Nanobody variants against Methanocaldococcus jannaschii transcription initiation factor IIB

A binder at this site had to cover exposed strands on which aromatic, polar and charged side chains lie close together, along with the neighbouring helices and loops. Burying such a mixed surface is chemically awkward, because polar groups that lose their water need new partners. The target was a sequence from transcription initiation factor IIB of Methanocaldococcus jannaschii, and the binder was a nanobody. Every structure and binding outcome described here was computed, and none came from measurement.

Target sequence: SVDYNEPIIIKENGEIKVVKIGELIDKIIENSENIRREGILEIAKCKGIEVIAFNSNYKFKFMPVSEVSRHPVSEMFEIVVEGNKKVRVTRSHSVFTIRDNEVVPIRVDELKVGDILVLAKELPNIEEDIEIDKKFSKILGYIIAEGYYDDKKIVLSYDYNEKEFINETIDYFKSLNSDITIYSKDLNIQIEVKNKKIINLLKKLRVKNKRIPSIIFKSPYEIKKSFIDGIFNGKDAKVFVSKELAEDVIFLLLQIKENATINKKSINDIEVYEVRRITNIYTNRKLEKLINSDFIFLKIKEINKVEPTSGYAYDLTVPNAENFVAGFGGFVLHN

Starting nanobody: QVQLVESGGGMVQPGGSLRLSCAASGFTFDNYGMSWVRRAPGKGPEWVSAIDSSGGKTYYADSVKGRFTISRDNAKNTLYLQMNSLKPEDTALYYCARSGHFYGYWWSGMIVWGQGTQVTVSS

Here is the predicted structure of the unmutated complex.
Amino acid sequence: SVDYNEPIIIKENGEIKVVKIGELIDKIIENSENIRREGILEIAKCKGIEVIAFNSNYKFKFMPVSEVSRHPVSEMFEIVVEGNKKVRVTRSHSVFTIRDNEVVPIRVDELKVGDILVLAKELPNIEEDIEIDKKFSKILGYIIAEGYYDDKKIVLSYDYNEKEFINETIDYFKSLNSDITIYSKDLNIQIEVKNKKIINLLKKLRVKNKRIPSIIFKSPYEIKKSFIDGIFNGKDAKVFVSKELAEDVIFLLLQIKENATINKKSINDIEVYEVRRITNIYTNRKLEKLINSDFIFLKIKEINKVEPTSGYAYDLTVPNAENFVAGFGGFVLHN
Amino acid sequence: QVQLVESGGGMVQPGGSLRLSCAASGFTFDNYGMSWVRRAPGKGPEWVSAIDSSGGKTYYADSVKGRFTISRDNAKNTLYLQMNSLKPEDTALYYCARSGHFYGYWWSGMIVWGQGTQVTVSS
């Protein structure tokens, strides 16, 4: 079972989003009319939710969840692997390792620093036709990461030397007959845009939540790539104050066959997350099934005993796979 | 050394007012936009308000619009937050932050945070 705050990418009612597993499961259990109890375990049936799980070909797919569960717990273990990816799990929970070229479960209490774990190298890329083009997608990523809007205007700020992106932004909004005001002060350019149609679109996409909208998780590769480029402002790394947005970005990167390292920093007691993109991904394996798999194999750096966030640990039943992907960086978890 | 020092926090009853100050030193204050950010118990940082380098443009989170007023005095290198009609939900540690861009998320390299001043709103 896993900790309350662990991120999991789900498909529910045609929407794809990243949620906290504990928040999801608590809501399902609390709304259920028929809770089954097996000792300390509370179990509810689940319909209409899919998670990411691997199949016998070592490929990830969205697969249905049949049941959710929670149980009281007094301790959790935080596993940190290469690239500072991490997940909090119970001692008796199984994760996946590789032995004799086979992906096999292993209990957390049997793990040691230096052991190899199986994580996601890439995730399924679901592509639907959408009404968002590449130029808007890039600007949307920038708005979510650094922008402001209200009922009247959108405000974007740039370093004055970002001339290409500034011109792209101006040209795009000019093409939509927007009222554009440009302010230059010191080494900064500020662009104010008045366009009611765009503001209403931002509201529809719930951009004020500062999360990746579901429509982006369902978009074509080129739209996803353009959105990510907007978030990163053309750079290889971005610092996020929001852990939730950083988690969204990691899952989106996996959908476009990229990866990341994570560097948690503390600045005056504020935790921030530096996410650095990686485009060259190796399996470091010779067997063709492993080379062609959706897996990456990473060494454990740390195993730390930690307190559970909610006093409960959480789990999912995926009947056709007996696994699912969760955690900061995309861990593969048994059950 | 670049430094931001917040002051003016305290305990108030709902409906009360507080004025926060942030003294800046070690950099050219009027070259930078400034922000207030808060952290409630058990939650992550939440952007509250921002002001451009001249003080001419101000921005507010929806949760504080109409109740809070950000201002700055560039001659005194000081940022202010006037907080009126305070609610229990405003209880948080309030930070002064320097940012290269306004509001939301801070950028690597140029963002400096103070140590915070506690605001507690309780009956």
């Amino acid at each position: 079972s896993v900790d309350y705050n662990e991120p999991i990418i789900i498909k529910e009612n045609g929407e794809i989003k990243v949620v906290k597993i504990g928040e999801l499961i608590d809501k399902i259990i609390e709304n259920s009319e028929n809770i089954r109890r097996e000792g300390i375990l509370e179990i509810a049936k689940c319909k209409g939710i899919e998670v990411i799980a691997f199949n016998s070909n070592y490929k990830f797919k969205f697969m249905p969840v049949s049941e959710v569960s929670r149980h009281p717990v007094s301790e959790m273990f935080e596993i940190v692997v290469e690239g500072n990816k991490k997940v909090r799990v119970t001692r008796s929970h199984s994760v996946f390792t590789i032995r004799d070229n086979e992906v096999v479960p292993i209990r957390v209490d049997e793990l040691k620093v230096g052991d190899i774990l199986v994580l996601a190298k890439e995730l399924p890329n679901i592509e639907e036709d959408i009404e968002i083009d590449k130029k808007f997608s890039k600007i949307l990523g920038y708005i979510i990461a650094e922008g402001y809007y209200d009922d009247k205007k959108i405000v974007l700020s740039y370093d004055y030397n970002e001339k290409e992106f500034i011109n792209e932004t101006i040209d795009y909004f000019k093409s939509l007959n927007s009222d554009i005001t440009i302010y230059s002060k010191d080494l900064n350019i500020q662009i104010e845009v008045k366009n009611k149609k765009i503001i209403n679109l931002l509201k529809k996409l719930r951009v004020k939540n500062k999360r990746i909208p579901s429509i982006i998780f369902k978009s074509p590769y080129e739209i996803k790539k353009s959105f990510i480029d907007g978030i990163f402002n053309g750079k290889d790394a971005k610092v996020f104050v929001s852990k939730e947005l950083a988690e969204d970005v990691i899952f989106l990167l996996l959908q476009i066959k990229e990866n990341a390292t994570i560097n948690k920093k503390s600045i005056n007691d504020i935790e921030v997350y530096e996410v650095r993109r990686i485009t060259n991904i190796y399996t470091n394996r010779k067997l063709e099934k492993l080379i062609n798999s959706d897996f990456i194999f990473l060494k454990i750096k740390e195993i730390n005993k930690v307190e559970p966030t909610s006093g409960y640990a959480y789990d999912l039943t995926v009947p056709n796979a007996e696994n699912f992907v969760a955690g900061f960086g995309g861990f593969v978890l048994h059950n | 050394q670049v430094q931001l020092v917040e002051s003016g926090g305290g305990m108030v009853q709902p409906g009360g007012s507080l004025r926060l100050s942030c003294a800046a030193s070690g950099f050219t204050f009027d070259n930078y936009g400034m922000s207030w950010v808060r952290r409630a118990p058990g939650k992550g940082p939440e952007w509250v308000s921002a002001i451009d380098s001249s003080g001419g443009k101000t921005y507010y989170a929806d949760s504080v619009k109409g109740r809070f007023t950000i201002s700055r005095d560039n001659a005194k290198n000081t940022l202010y937050l006037q907080m009126n009609s305070l609610k229990p939900e405003d209880t948080a540690l309030y930070y002064c932050a320097r940012s290269g861009h306004f509001y939301g998320y801070w950028w690597s390299g140029m963002i400096v945070w103070g140590q915070g001043t506690q605001v507690t709103v309780s009956s």

Residues were numbered sequentially along each chain, without an antibody scheme. In the starting model, the binder's CDR3 loop lay across the target near Glu146, Tyr148 and Ser157, while CDR2 reached Tyr183 and Gln190. The framework also took part, notably at target Val241 and the stretch from Ile267 to Ile270. Each variant was built on, and compared with, the best design up to that point, called the baseline.

The CDR3 edit Y103S was predicted to leave binding about the same. The tyrosine had rested against target Glu146, Gly147 and Tyr148 and hydrogen-bonded to the backbone of Val155. Serine kept the Gly147 contact and bonded to the Glu146 backbone instead, while nearby binder residues adjusted. The ring therefore seemed replaceable in this pose. The edit was not kept.

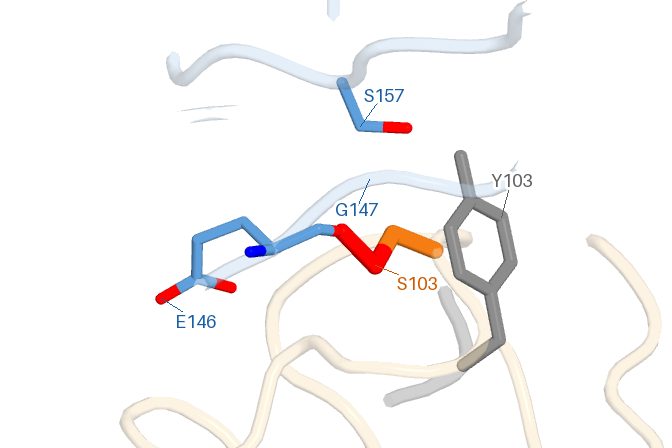
Y103S near target Glu146, Gly147 and Ser157, with the old binder overlaid on the new pose, the old side chain gray, the new one orange and target residues blue. The close-ups each come from a single predicted structure, whose polar contacts are dashed; the description keeps to bonds found in a majority of the models.

Together, S53D in CDR2 and Y105D in CDR3 were predicted to weaken binding greatly. Binder Ser53 had only grazed target Lys185 and Asp186, whereas Tyr105 had packed against Ala145, Lys210, Ser242 and Leu245 and bonded to the Lys210 backbone. The variant could not be placed reliably on the target. Lost aromatic packing and added negative charge near acidic residues were plausible causes, but neither edit could be blamed separately. Both were dropped.

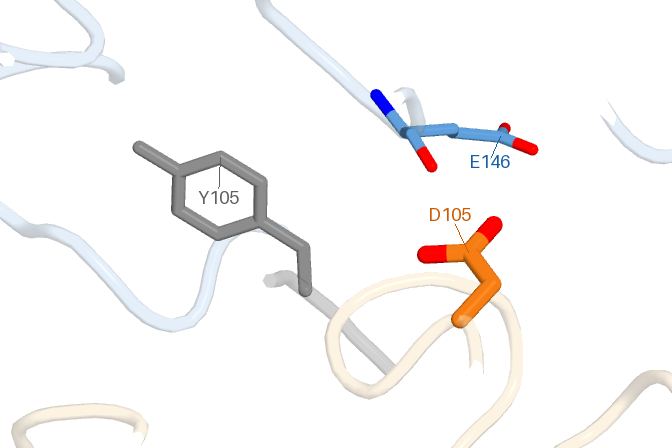
Y105D near target Glu146, with the old binder overlaid on the new pose.

The pair S53F and Y103W was predicted to strengthen binding by a large margin. Binder Phe53 packed against target Lys185, whose long hydrocarbon stem can support a ring. The pose shifted, and Trp103 lay away from the old tyrosine site, among target Ser157, Tyr183, Ser184, Lys185, Asn188, Ile189 and Gln190. A broad indole plausibly suited this partly polar patch, although the gain could not be divided between the edits. Both entered the baseline.

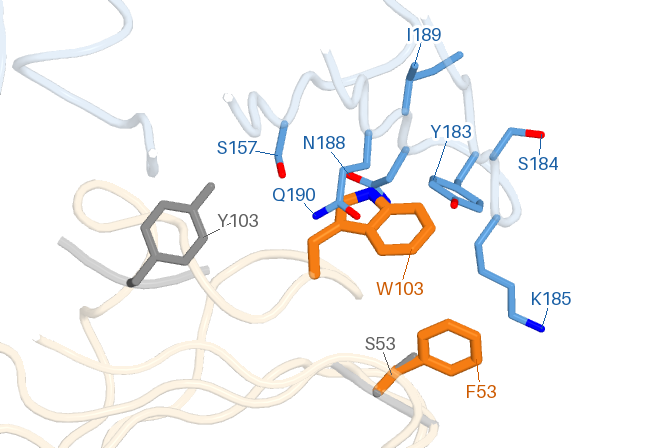
Y103W and S53F near target Tyr183, Lys185, Asn188 and Gln190, with the old binder overlaid on the new pose.

With I111G, late in CDR3, binding was predicted to weaken. Isoleucine and glycine alike made only marginal contact with target Ile267, so direct contacts did not explain the result. Binder Trp103 lost its packing against target Ser157 and Lys185, suggesting that the isoleucine had helped support the loop. Ile111 stayed.

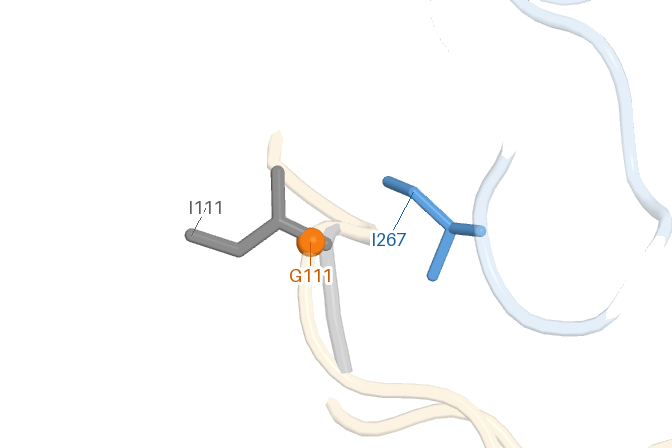
I111G beside target Ile267.

F102H, also in CDR3, made no appreciable difference to predicted binding. Like phenylalanine, histidine lay against target Lys185, Asp186 and Asn188, and it added hydrogen bonds to the latter two. These may only have repaid the cost of taking a polar ring out of water, or been offset as binder Trp103 lost contact with target Ser157 and Asn188. The baseline stood.

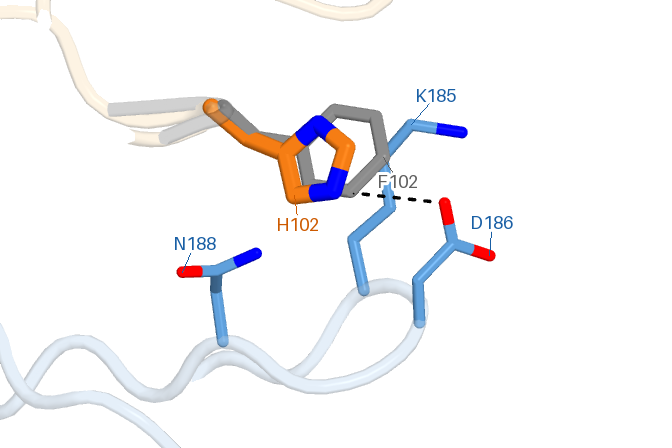
F102H beside target Lys185, Asp186 and Asn188.

For F102W, binding was predicted to remain roughly level. The larger ring covered the same three target residues as phenylalanine, while binder Trp103 lost its contact with target Ile189. Extra aromatic area apparently offered little here, and the edit was set aside.

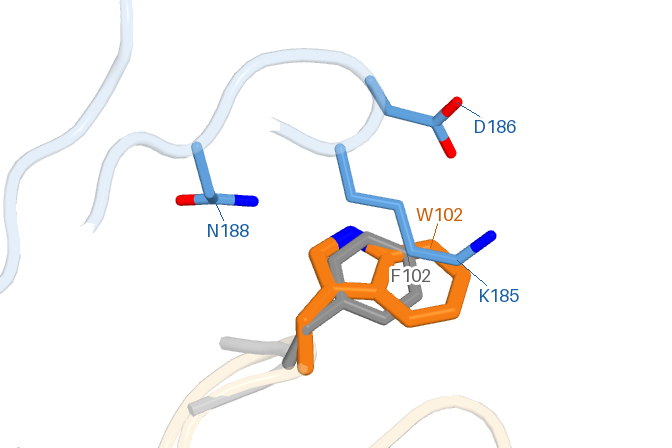
F102W beside target Lys185, Asp186 and Asn188.

F102Y was predicted to strengthen binding. Tyrosine preserved the phenylalanine's packing and added a hydrogen bond to target Asp186, with no contacts changing elsewhere. Histidine had also bonded to Asp186, so that bond alone was an incomplete explanation. Tyrosine's advantage may have lain in making it while keeping a benzene ring and leaving binder Trp103 undisturbed. The edit was carried forward.

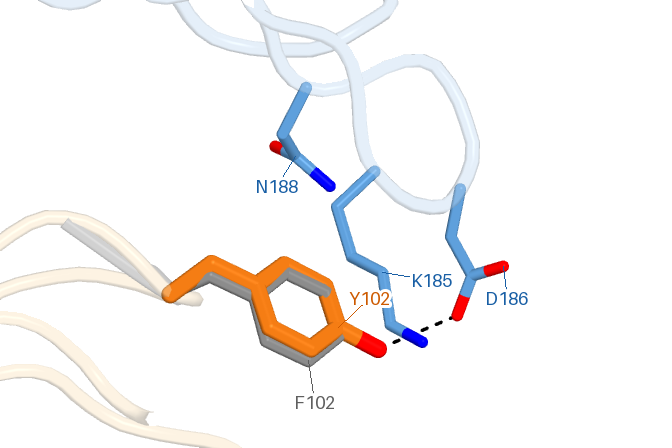
F102Y beside target Lys185, Asp186 and Asn188.

W103Q was predicted to weaken binding sharply. The pose shifted, and glutamine left the tryptophan's patch to sit against target Glu146 and Gly147, bonding to the Glu146 backbone. Binder Tyr102 also lost its Asp186 bond and Lys185 packing. This single edit suggested that the indole anchored the surrounding loop in a way that a smaller, flexible amide could not. Trp103 was retained.

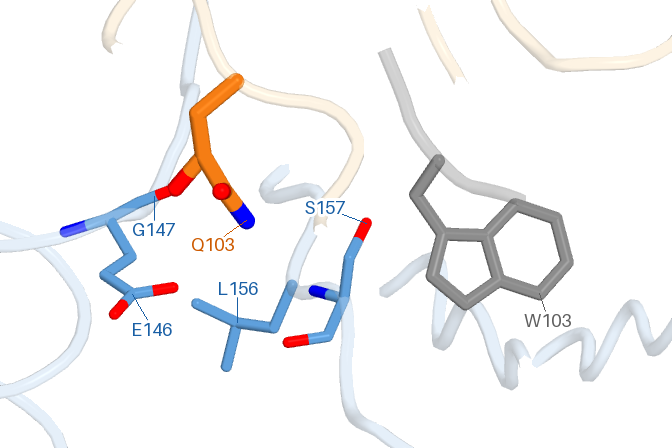
W103Q near target Glu146, Gly147, Leu156 and Ser157, with the old binder overlaid on the new pose.

Further along CDR3, W106A weakened predicted binding. The tryptophan had covered target Ser157, Tyr158 and Asp159, whereas alanine scarcely reached Glu146. The backbones of binder Trp107 and Ser108 also lost their hydrogen bonds to target Glu146. Alanine seemed to give up packing without enough in return, and it was not adopted.

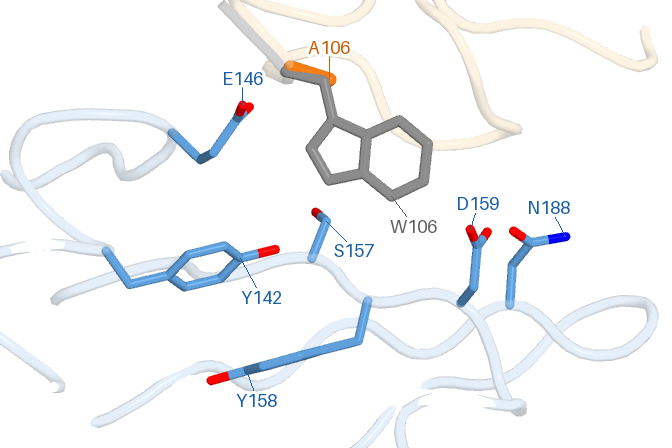
W106A near target Glu146, Ser157, Tyr158 and Asp159.

At the adjacent position, W107M was predicted to leave binding essentially unchanged. Methionine lost the tryptophan's contact with target Val241 but kept the backbone hydrogen bond to Glu146, which needs no particular side chain. The ring appeared dispensable in this setting, but with nothing gained the baseline kept Trp107.

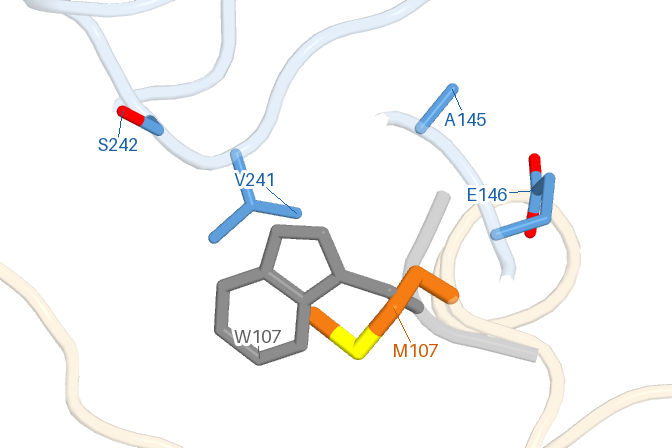
W107M near target Ala145, Glu146, Val241 and Ser242.

Binding was predicted to weaken with W106S. Serine gave up the packing on target Ser157, Tyr158 and Asp159 and only brushed Glu146, and binder Tyr105 lost a hydrogen bond to target Lys210. New bonds elsewhere, including one from binder Trp103 to the target Ile189 backbone, apparently did not compensate. The edit was dropped.

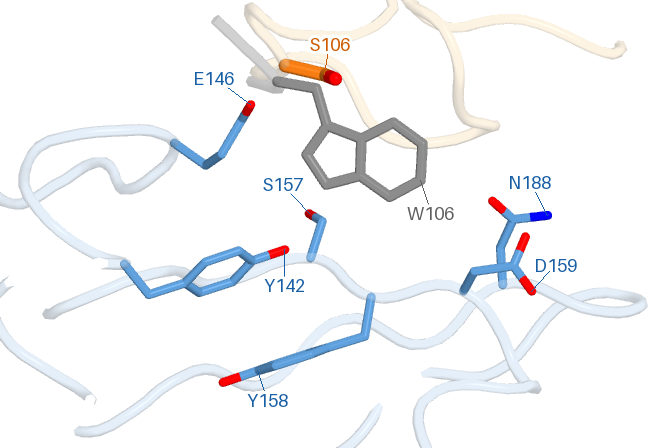
W106S near target Glu146, Ser157, Tyr158 and Asp159.

W106G was predicted to strengthen binding. Glycine also surrendered the tryptophan's packing and hardly met target Glu146. However, the backbone of binder Tyr102 gained a hydrogen bond to target Asn188, and Trp103 bonded to the Ile189 backbone, as it had with serine. Since alanine and serine had both fared worse than tryptophan, removing bulk could not be the whole reason. Glycine permits backbone angles that other residues resist, and it may have let the loop settle more closely. This variant became the baseline.

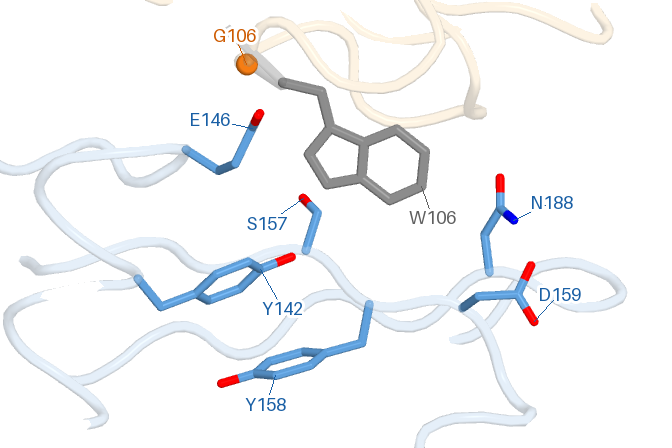
W106G near target Glu146, Ser157, Tyr158 and Asp159.

On that baseline, W107H was predicted to weaken binding. Histidine kept the backbone bond to target Glu146 and lost the Val241 contact, just as methionine had without penalty. The difference may have arisen elsewhere, since binder Tyr102 lost its backbone bond to target Asn188 and binder Arg39 let go of Asp269 and Ile270. The two edits were also made beside different residues at position 106, which limited the comparison. Trp107 remained.

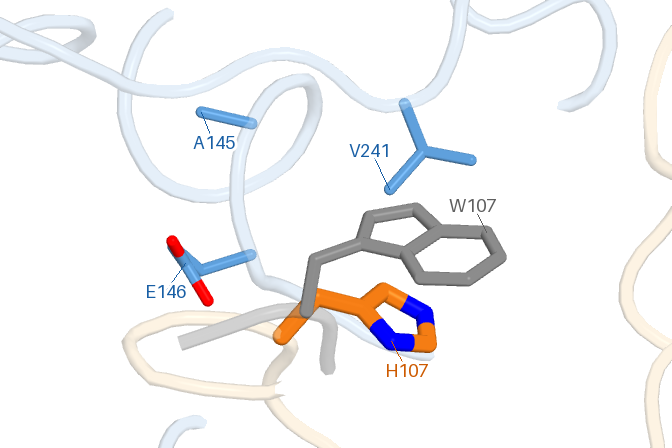
W107H near target Ala145, Glu146 and Val241.

In CDR2, K57N was predicted to weaken binding substantially. Lysine had lain against target Tyr183, while the shorter asparagine made only glancing contact with Gln190. Binder Trp103 and Tyr105 also lost their bonds to the backbones of target Ile189 and Gly147, respectively. Lysine's reach and charge plausibly suited a spot near an aromatic ring and the acidic target Glu192. Yet the Tyr183 contact had also vanished in W107M without cost, so its loss alone did not explain so large an effect. Lys57 was kept.

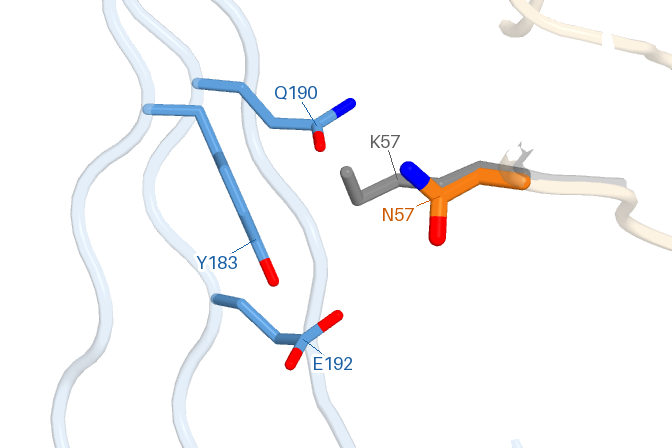
K57N near target Tyr183, Gln190 and Glu192.

The best design overall carried S53F, F102Y, Y103W and W106G. It was predicted to bind far more strongly than the starting nanobody, and its interface was modelled with confidence.

Final nanobody: QVQLVESGGGMVQPGGSLRLSCAASGFTFDNYGMSWVRRAPGKGPEWVSAIDFSGGKTYYADSVKGRFTISRDNAKNTLYLQMNSLKPEDTALYYCARSGHYWGYGWSGMIVWGQGTQVTVSS

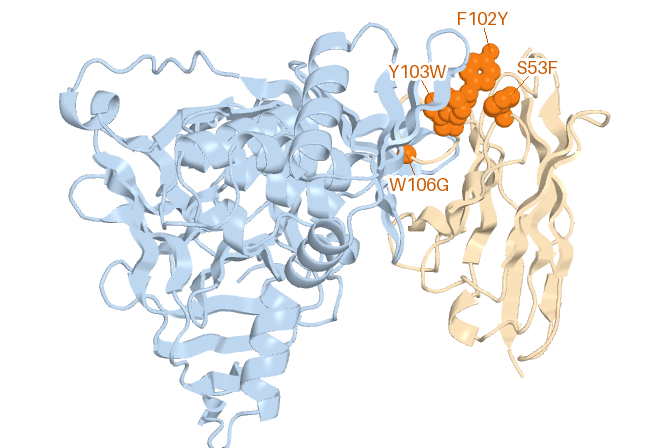
The whole final complex, with the target pale blue, the binder pale orange and the side chains that differ from the start shown as orange spheres.

Taken together, the predictions favored a binder with aromatic rings gathered on the target stretch from Tyr183 to Gln190. That meant tryptophan at binder position 103 for broad coverage and tyrosine at 102 for packing plus a hydrogen bond to target Asp186. Phenylalanine at 53 accompanied them, although it was never tested alone. The models also preferred glycine at 106, probably for backbone freedom, along with the long, positive lysine at 57 and isoleucine at 111. Position 107 accepted tryptophan or, where tested, the similarly hydrophobic methionine.

Binder Tyr105 covered target Glu146 to Tyr148 in the final model, and framework contacts around target Val241 and Ile270 completed the interface, but their individual contributions were not isolated. The predictions argued against glutamine at 103, asparagine at 57 and paired aspartates at 53 and 105 most strongly, and also against alanine or serine at 106, histidine at 107 and glycine at 111. Extra hydrogen bonds or a larger ring were not enough in themselves, and appeared to help only when the rest of CDR3 stayed well seated.